Scientist: Arg106 on the target catches my eye. It is a positive charge on a helix, next to the nonpolar Ala103 and Leu107, and the binder's Asp49 forms a salt bridge with it. What else does the site offer?

Colleague: The target is a DUF2017 family protein from Microbacterium, possibly one domain of it. Around Arg106 lie greasy residues such as Leu53, Phe50 and Leu142, acidic ones such as Glu57, Glu139 and Asp117, and more arginines, including Arg61 and Arg62. The binder is a 94-residue minibinder that uses helices 2, 3 and 4. All the structures and binding effects we discuss are computed; nothing has been measured.

Scientist: Here are the two sequences to start from.

Target: MELAEGEADYLTELLEQYRELVVSAPHHDPAVARLSPDAYPDDAEASAEFRRLTSDEVSERRFADLDVVLDLLRSRPSTASPGTPVTLRLDPVGQSAWLRALAGLRLVLATRIGIDDENPEAPGDPRYDVYEWLGYRQEMLLRSLEA

Starting binder, the first current lead: KRIRKEEIKELIEEAEKGGKSPEARAARYFARSLDDAVSSFNSGRISEDLFRVLLLDAKSILEVLIEKFSDSESSEIRERILALIEKFIKELKQ

Here is the predicted structure of the unmutated complex.
């Protein structure tokens, strides 16, 4: 994966904010609800049982993926020349961690922005450009797995 | 673009035959969640791009649960749901 140095810095900031959201997990946050939805909306006992069984395992997966991704970003060599791309070498574990982290981050952004069929773009919201840019990166990573 | 739901409906019917175990409840959850996401995409309530995000997120969670609940009630159903999610992701690339 190749990133401009400024892109790598910005992506690091986004993923750190996403990691903080996953850690703090405020129950009133709609994005947290999207990441851990109710399995049975009309059966509170079943929904609580499902959350009990899945919450720790799923949260541990998200943390592990974010740690892999952030470690790769933080350990990258600084470039001395502007415009020199940052190259991240991804093994299969790194590729999977990146795909899952980007999916979760984009789901949070979609929730924050309110993207849906009535508002497929969010005019006046600069976060929509970020959401699209992350989508481009996710697509490029998916294509590289098929090669 | 529309995703066909026949296989999802078959999976829901099979998942609904399961008992009250957490493993069977997980299978029913993912079958219904996939059906809801596909319905939202087919009706235009969500974009193709958001639908792809939902599929990839569901895939990652389901992979954790398949490992955790291996050789348990409804394990075949959970694996079929994952295969169907992967099929839909592939269809969206075309």
């Amino acid at each position: 994966m190749e990133l401009a140095e400024g892109e790598a810095d910005y992506l690091t900031e986004l993923l750190e904010q996403y990691r903080e959201l996953v850690v703090s997990a405020p129950h009133h946050d709609p994005a947290v609800a999207r990441l851990s939805p109710d399995a049975y909306p009309d059966d509170a006992e079943a929904s609580a049982e499902f959350r009990r069984l899945t919450s720790d395992e799923v949260s541990e997966r998200r943390f592990a993926d974010l740690d892999v991704v952030l470690d790769l970003l933080r350990s990258r060599p600084s470039t001395a020349s502007p415009g020199t791309p940052v190259t991240l070498r991804l093994d299969p574990v790194g590729q999977s961690a990146w795909l899952r982290a980007l999916a979760g981050l984009r789901l949070v952004l979609a929730t924050r922005i309110g993207i849906d069929d009535e508002n497929p773009e969010a005019p006046g919201d600069p976060r929509y450009d970020v959401y699209e840019w992350l989508g481009y990166r996710q697509e490029m990573l998916l294509r590289s797995l098929e090669a | 673009k529309r995703i066909r739901k026949e296989e999802i409906k078959e999976l829901i019917e099979e998942a609904e035959k399961g008992g009250k175990s957490p493993e069977a409840r997980a299978a029913r959850y993912f079958a219904r969640s996939l059906d809801d996401a596909v319905s939202s995409f087919n009706s235009g309530r969500i974009s193709e791009d958001l639908f792809r995000v939902l599929l990839l997120d569901a895939k990652s969670i389901l992979e954790v649960l398949i490992e955790k609940f291996s050789d348990s009630e409804s394990s075949e159903i959970r694996e079929r749901i994952l295969a169907l999610i992967e099929k839909f992701i592939k269809e969206l690339k075309q």

Scientist: I need a binder at least as good as the current lead. Does Asp49Ala/Leu54Val/Glu63Asp clear that bar? In helix 3, Asp49 pairs with the target's Arg106, Leu54 grazes Arg34 and Leu107, and Glu63 sits loosely by Arg61 and Arg100.

Colleague: No, it is predicted to fall short, so the lead stays. The model doesn't settle on a pose, so there are no new contacts to read. One likely factor is that alanine has nothing polar to offer Arg106, though three mutations changed together.

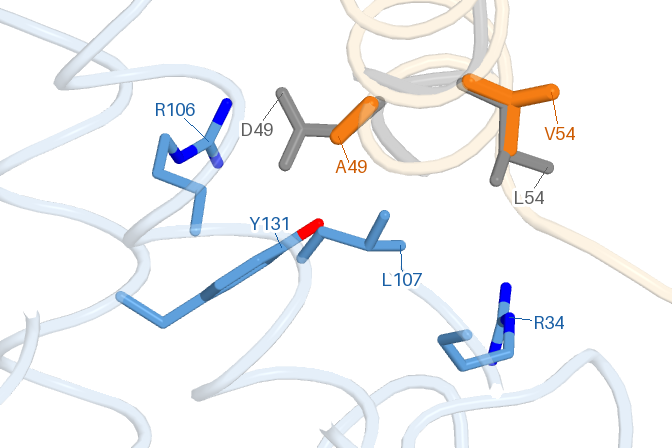
Close-up of Asp49Ala/Leu54Val near the target's Arg34, Arg106, Leu107 and Tyr131, laid onto the earlier design's pose, with the old side chains gray, the new ones orange and the target's residues blue. Only one of the repeated predictions is pictured each time, with dashes for its possible hydrogen bonds; some don't hold up in repeat predictions, and the text doesn't count them.

Scientist: What does Arg45Phe/Ile61Phe/Glu67Asp do to binding? Arg45, in the loop before helix 3, rests on the target's Asp117 and shares a backbone-to-backbone hydrogen bond with it. Ile61 packs against Val58, and Glu67 lies loosely near Arg61.

Colleague: It weakens binding, by prediction, and is not carried forward. Again the variant's placement is too uncertain to list contacts. Phenylalanine at 45 removes a positive charge beside the acidic Asp117, which may contribute.

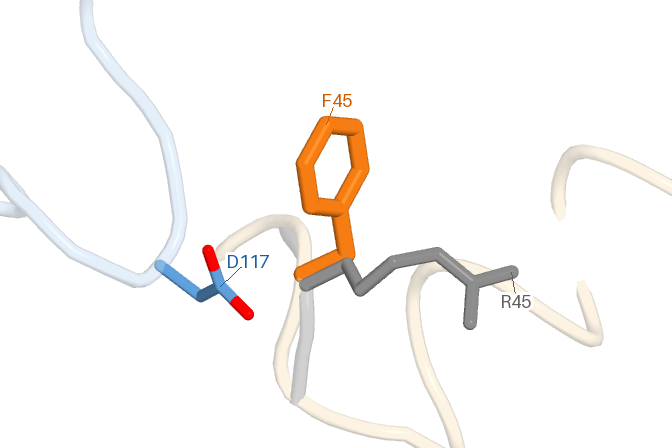
Close-up of Arg45Phe near the target's Asp117, with the variant laid onto the earlier design's pose.

Scientist: Is Arg45Ala/Arg52Tyr worse at binding the target than the current lead? Arg45 has the Asp117 contacts I just described, and Arg52, in helix 3, only brushes the target's Glu139.

Colleague: Yes, it is modelled as worse, and the lead is unchanged. No reliable pose emerges. Both mutations remove a positive charge near an acidic target residue, a plausible reason, but the pair can't be separated.

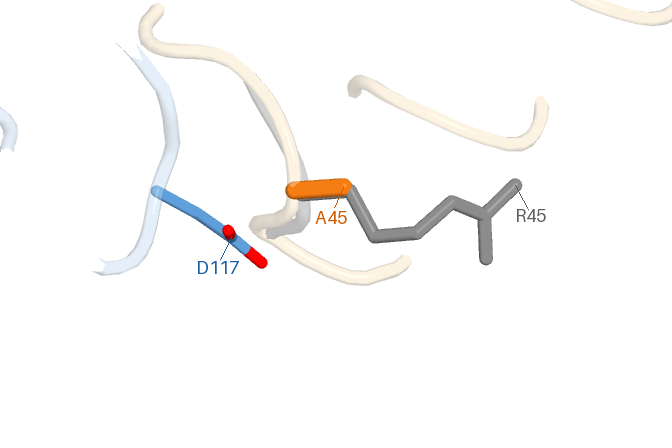
Close-up of Arg45Ala near the target's Asp117, with the variant laid onto the earlier design's pose.

Scientist: Does Ala26Arg/Leu56Met/Lys68Pro at least equal the lead? Ala26, in helix 2, packs against the target's Phe50. Leu56 sits on Gln138 and Leu142, and Lys68 makes a salt bridge with Glu57.

Colleague: No, the prediction puts it below the lead, which we keep. The new contacts can't be read with any confidence. Proline tends to disrupt a helix and can't replace lysine's charge, so Lys68Pro is a suspect, but not a proven one.

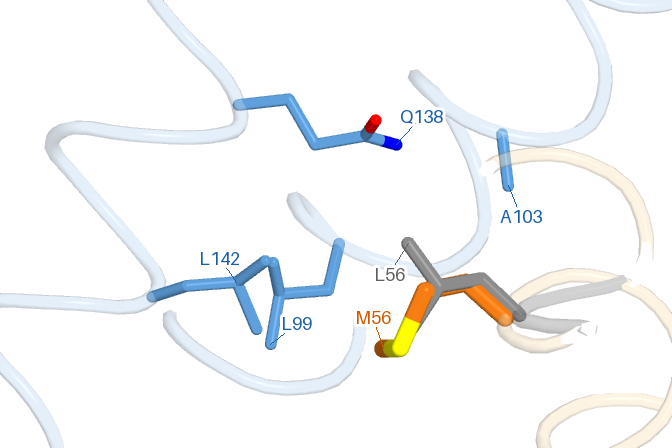
Close-up of Leu56Met near the target's Leu99, Ala103, Gln138 and Leu142, with the variant laid onto the earlier design's pose.

Scientist: And Val53Ala/Glu63Met, what does that do? Val53 is in the middle of helix 3, packed on the target's Ala103, Arg106 and Leu107. Glu63 has only its loose contacts with Arg61 and Arg100.

Colleague: Binding is expected to weaken, and the design is set aside. Its pose is unresolved. Alanine gives up some of valine's nonpolar surface and adds no polar group in exchange, which may matter; losing the charge at 63 could too.

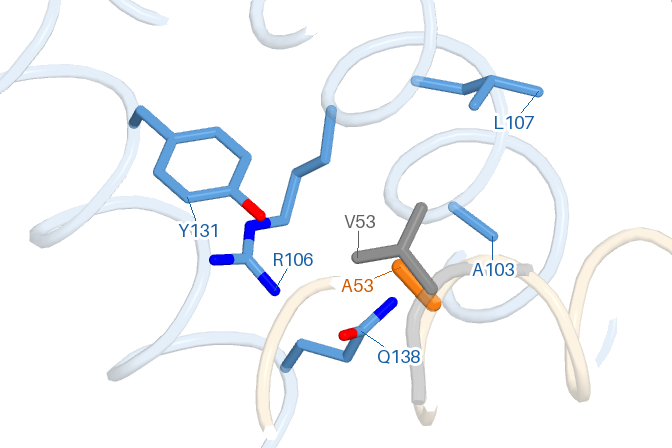
Close-up of Val53Ala near the target's Ala103, Arg106, Leu107, Tyr131 and Gln138, with the variant laid onto the earlier design's pose.

Scientist: Is Tyr29Leu/Ser60His/Val64Thr a worse binder than the current lead? Tyr29, in helix 2, covers the target's Ala39 and Phe50. Ser60 packs on Arg100, and Val64 on Glu57 and Arg61.

Colleague: Yes, worse by prediction, so nothing is carried over. The model offers no dependable contacts for the three new residues. Leucine lacks the aromatic ring that tyrosine sets against Phe50, which is one possible cause among three changes.

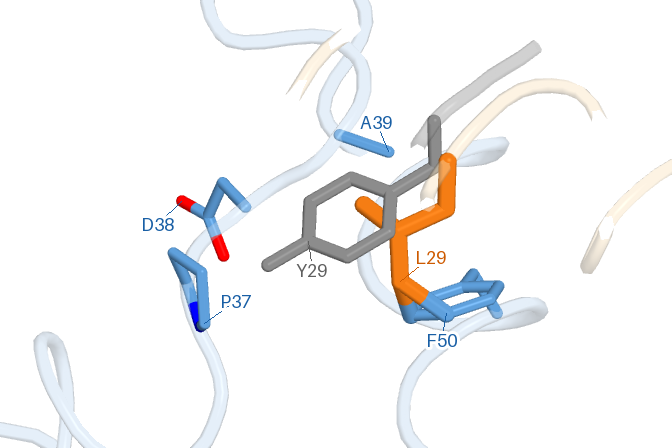
Close-up of Tyr29Leu near the target's Pro37, Asp38, Ala39 and Phe50.

Scientist: Does Pro22Val/Arg45Lys clear the bar? Pro22, in helix 2, packs on the target's Glu49 and Leu53, and Arg45 is the loop residue against Asp117.

Colleague: It matches the lead, with predicted binding about the same, so the lead stays as it was. Val22 keeps Glu49 but loses Leu53. Lys45 still rests on Asp117, without the backbone hydrogen bond. Elsewhere, the binder's Val64 gains Val58, and Lys93 gains Leu142. Lysine keeps the positive charge beside Asp117, which may be why the swap is tolerated.

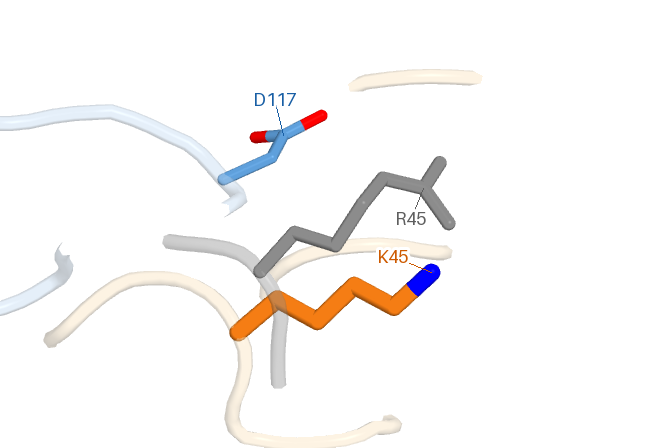
Close-up of Arg45Lys near the target's Asp117.

Scientist: What does Asp49Glu/Ile61Phe do to binding? Asp49 holds the salt bridge to the target's Arg106, and Ile61 packs on Val58.

Colleague: It is predicted to weaken it, and the lead stands. The interface isn't modelled clearly enough to compare contacts. Glutamate keeps the negative charge, so charge loss can't be the explanation here. The bulk of Phe61 may be hard to accommodate, but the longer side chain at 49 could also be at fault.

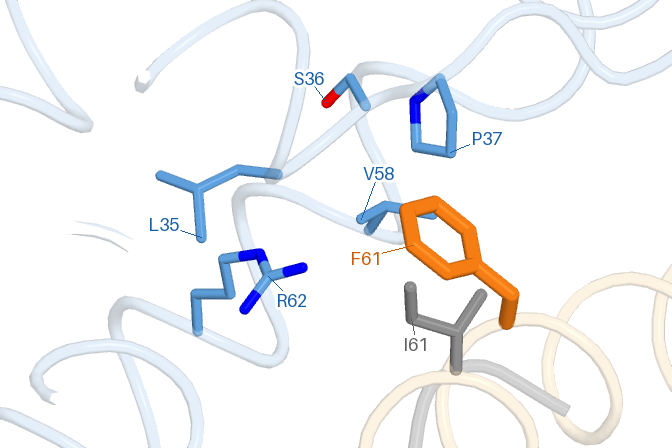
Close-up of Ile61Phe near the target's Leu35, Ser36, Pro37, Val58 and Arg62.

Scientist: Is Asp49Ser/Glu76Asp worse than the current lead? That is the Arg106 partner again, plus Glu76 in helix 4, which has no steady contact with the target.

Colleague: Yes, the computed binding is worse, and we stay with the lead. No trustworthy pose comes out. Serine is polar but uncharged, so a weaker hold on Arg106 is a fair guess in this version of the binder.

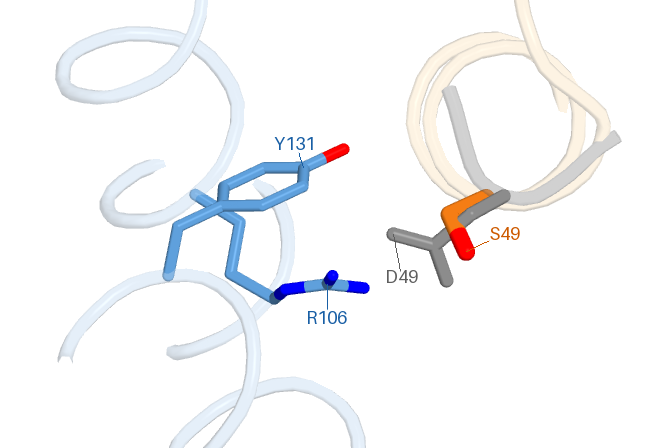
Close-up of Asp49Ser near the target's Arg106 and Tyr131, with the variant laid onto the earlier design's pose.

Scientist: Can Asp49Phe/Lys68Asn equal the lead? Both residues make salt bridges from helix 3: Asp49 with the target's Arg106, Lys68 with its Glu57.

Colleague: No, it is expected to fall short and is dropped. The new contacts remain undefined. Neither replacement carries a charge, so both salt bridges must be lost, which probably hurts.

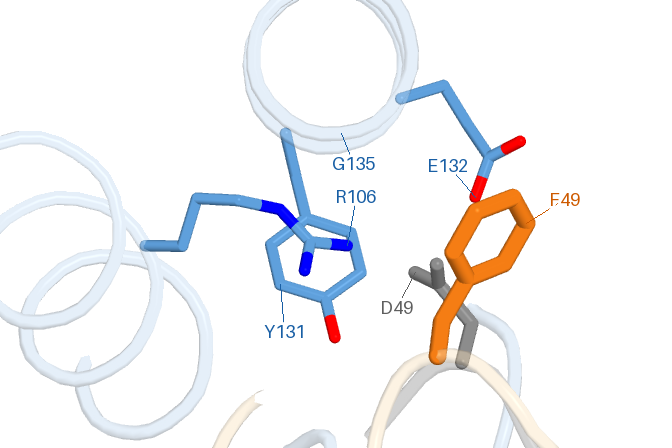
Close-up of Asp49Phe near the target's Arg106, Tyr131, Glu132 and Gly135.

Scientist: How does Leu50Ser/Leu56Ala affect binding? Leu50, in helix 3, lies loosely near the target's Arg34, Ala110, Ile115 and Tyr131. Leu56 packs on Gln138 and Leu142.

Colleague: It weakens it, according to the predictions, so the lead is kept. The model can't place this variant firmly. Both mutations shrink a nonpolar side chain, so lost greasy contact is a reasonable inference, with no way to divide the blame.

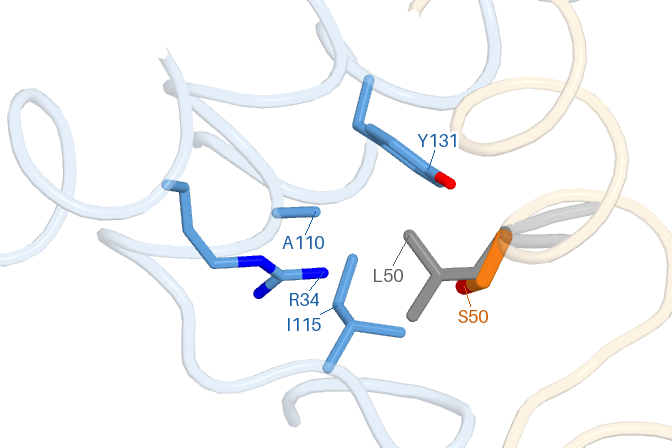
Close-up of Leu50Ser near the target's Arg34, Ala110, Ile115 and Tyr131, with the variant laid onto the earlier design's pose.

Scientist: Is Val53Ser/Leu56Ile/Lys93Leu a poorer binder than the lead? Val53 packs on the target's Ala103, Arg106 and Leu107, and Leu56 on Gln138 and Leu142. Lys93, in helix 4, makes a salt bridge with Glu146.

Colleague: No, it is predicted to be far better, and it becomes the current lead. Ser53 hydrogen-bonds to Arg106 and Gln138. Ile56 keeps its old contacts and adds Leu99 and Ala103. Leu93 packs on Leu142, Arg143 and Glu146, and its backbone hydrogen-bonds to Arg143. The binder's Glu63 also gains a salt bridge with Arg61, and Ile89 reaches Leu142. A better match of polar to polar and greasy to greasy may explain it, but the three mutations share the credit.

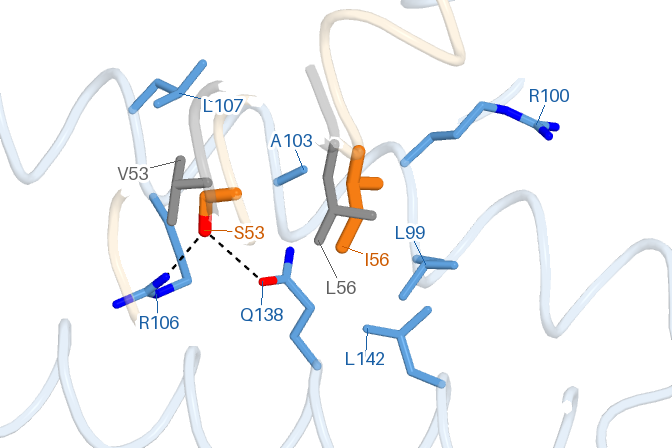
Close-up of Val53Ser/Leu56Ile near the target's Leu99, Arg100, Ala103, Arg106, Leu107, Gln138 and Leu142.

Scientist: Does Arg25Phe/Ser53His hold up against this new lead? Arg25, in helix 2, now packs on the target's Tyr40 and Phe50, and Ser53 has its hydrogen bonds to Arg106 and Gln138.

Colleague: No, it falls far short in the predictions, and the lead is untouched. Its pose is not well defined. Histidine is much larger than serine and may not fit at 53, though Phe25 could be just as responsible.

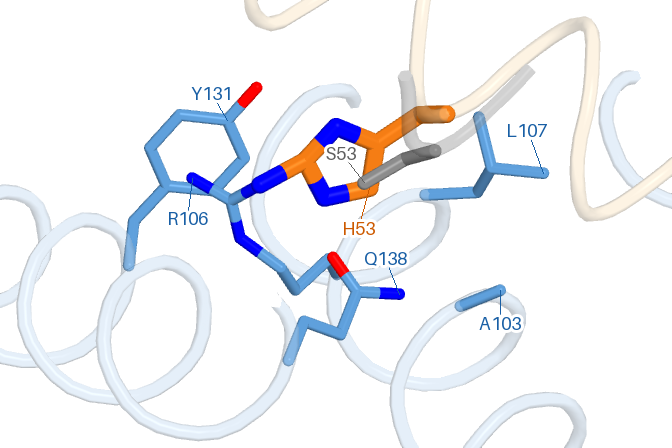
Close-up of Ser53His near the target's Ala103, Arg106, Leu107, Tyr131 and Gln138.

Scientist: What does Asp49Gln/Glu63Lys do? In the lead, Asp49 has both a salt bridge and a backbone hydrogen bond to the target's Arg106, and Glu63 has its salt bridge with Arg61.

Colleague: Predicted binding weakens, so it goes no further. Gln49 still hydrogen-bonds to Arg106 through its side chain and its backbone. Lys63 has no steady contact, while the binder's Glu67 picks up Arg61 instead. Two salt bridges are given up for one gained, and Lys63 puts a positive charge near Arg61, a likely drawback.

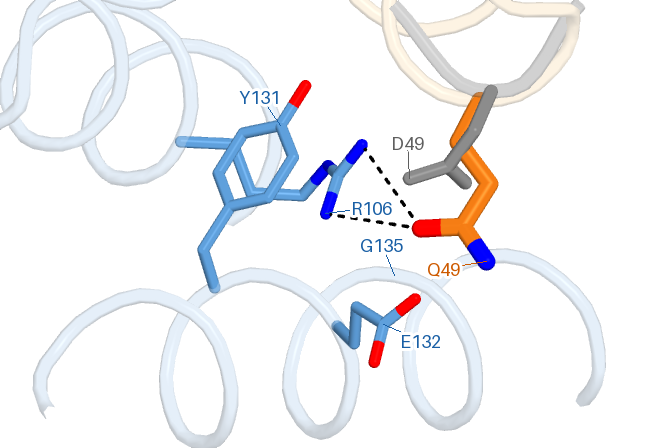
Close-up of Asp49Gln near the target's Arg106, Tyr131, Glu132 and Gly135.

Scientist: Is Ala26Gly/Lys68Arg worse at binding than the lead? Ala26 packs on the target's Phe50, and Lys68 is paired with Glu57.

Colleague: Yes, much worse by prediction, and it is rejected. Arg68 keeps both the packing and the salt bridge with Glu57, while Gly26 hardly reaches Phe50. That points towards position 26, where glycine has no side chain to offer and also loosens a helix, but the pair was never split.

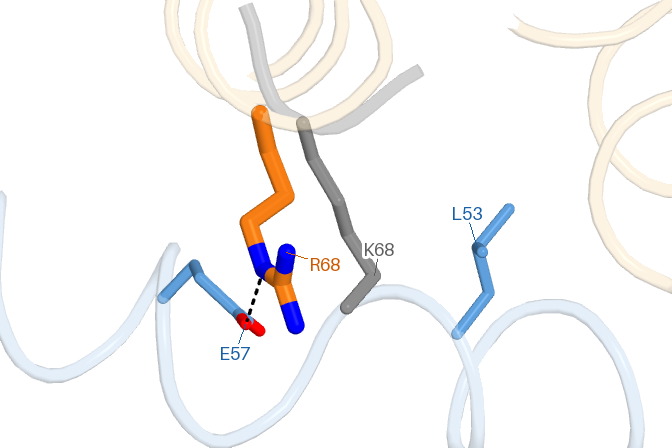
Close-up of Lys68Arg near the target's Leu53 and Glu57.

Scientist: I still need something at least as good as the lead. Does Arg25Ile/Ser40Lys manage it? Arg25 packs on the target's Tyr40 and Phe50. Ser40, near the end of helix 2, has no steady contact.

Colleague: Yes, and it is predicted to surpass it, so this is the new lead. Ile25 stays on Phe50 but gives up Tyr40. Lys40 packs on Asp117 and forms a salt bridge with it, and the binder's Ile61 gains Pro37. The new charge pair is the clearest gain, though the two mutations came together.

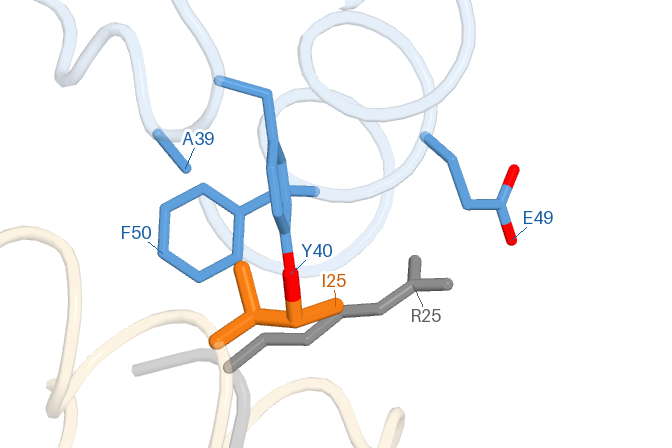
Close-up of Arg25Ile near the target's Ala39, Tyr40, Glu49 and Phe50.

Scientist: What does Ala26Val/Asp57Asn do to binding? Ala26 packs on the target's Phe50. Asp57, in helix 3, has a salt bridge with Arg62 and packs on Leu107.

Colleague: It strengthens it, the predictions say, and both mutations are carried forward. Val26 stays on Phe50. Asn57 swaps the salt bridge for hydrogen bonds to Arg62 and to the backbone of Leu35, and keeps Leu107. Ile25 gains Glu49 and a backbone hydrogen bond to Tyr40, and Arg28 also reaches Tyr40. In exchange, Tyr29 loses Asp38, Ile46 loses Asp117, and Arg52 loses its salt bridge with Glu139. Valine's extra nonpolar surface suits Phe50, a probable part of the gain.

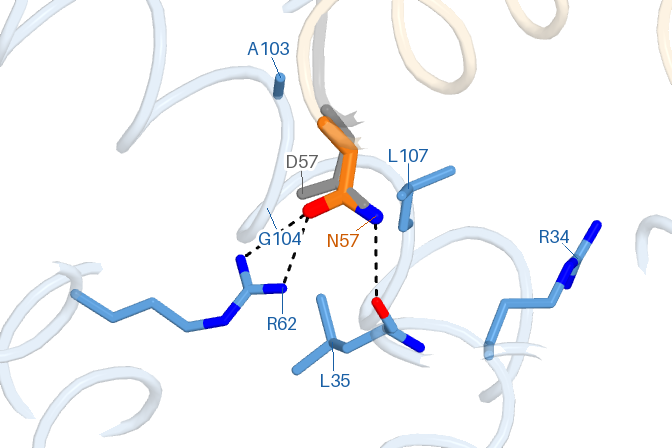
Close-up of Asp57Asn near the target's Arg34, Leu35, Arg62, Ala103, Gly104 and Leu107.

Scientist: Is Asp49Ser/Leu54Glu worse than this lead? Asp49 has its salt bridge with the target's Arg106, and Leu54 packs on Leu107.

Colleague: No, it is modelled as better, and it takes over as the lead. Ser49 hydrogen-bonds to Arg106 through both side chain and backbone. Glu54 only skims Arg34 and Leu107. The binder's Arg32 gains Ala39, and Arg52 regains its salt bridge with Glu139. Glutamate's charge near Arg34 may help. The contacts don't settle why Asp49Ser fares well here but not earlier, when it came with Glu76Asp in a different background.

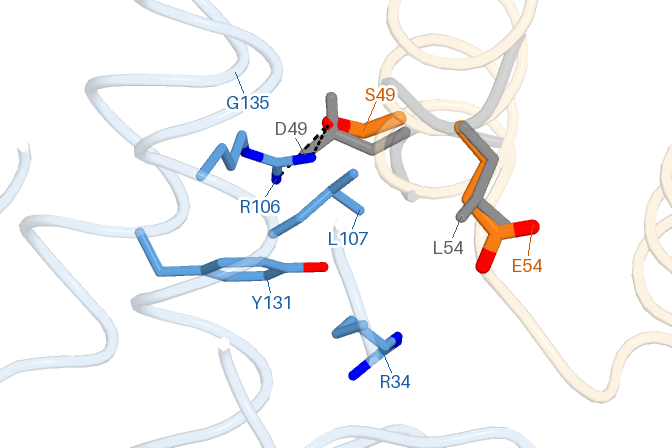
Close-up of Asp49Ser/Leu54Glu near the target's Arg34, Arg106, Leu107, Tyr131 and Gly135.

Scientist: So which design is the overall best?

Colleague: This last one, predicted to bind far better than the starting design. It differs from the start at nine positions: 25, 26, 40, 49, 53, 54, 56, 57 and 93.

Final binder: KRIRKEEIKELIEEAEKGGKSPEAIVARYFARSLDDAVSKFNSGRISESLFRSELINAKSILEVLIEKFSDSESSEIRERILALIEKFIKELLQ

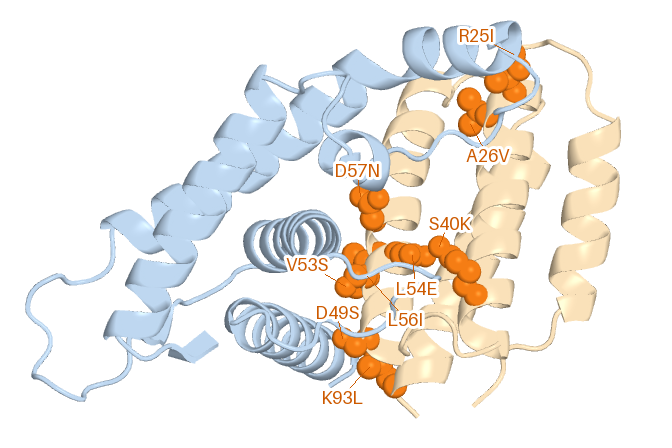
The whole final complex, with the target in pale blue, the binder in pale orange and the side chains that differ from the start as orange spheres.

Scientist: What does this target want from a binder, then?

Colleague: On helix 2, the predictions favor nonpolar side chains at 25 and 26, isoleucine and valine, against the target's Phe50, with Tyr29 kept beside them. Glycine or arginine at 26 and phenylalanine at 25 all appeared in losing designs, though always with other mutations.

Scientist: And around Arg106?

Colleague: They favor small, polar residues there: serine at 53, hydrogen-bonding to Arg106 and Gln138, and serine at 49 in the final background. Alanine at either position and histidine at 53 came with losses. Next to them, 56 wants a greasy side chain, with isoleucine the best seen, and 93 does well as leucine against Leu142. Asparagine at 57 can serve both Arg62 and the backbone of Leu35.

Scientist: What about the charged edges?

Colleague: Match them with the opposite charge. Positive residues at 40 and 45 suit Asp117, and lysine at 45 did as well as arginine. Lys68 suits Glu57, and proline or asparagine there appeared only in weaker designs. Glu67 suits Arg61, so a positive charge at 63 looks unwise. I would also avoid phenylalanine at 61, which lost in two different combinations. Most of these mutations were tried in groups, so treat each lesson as a lean in the predictions, not a rule.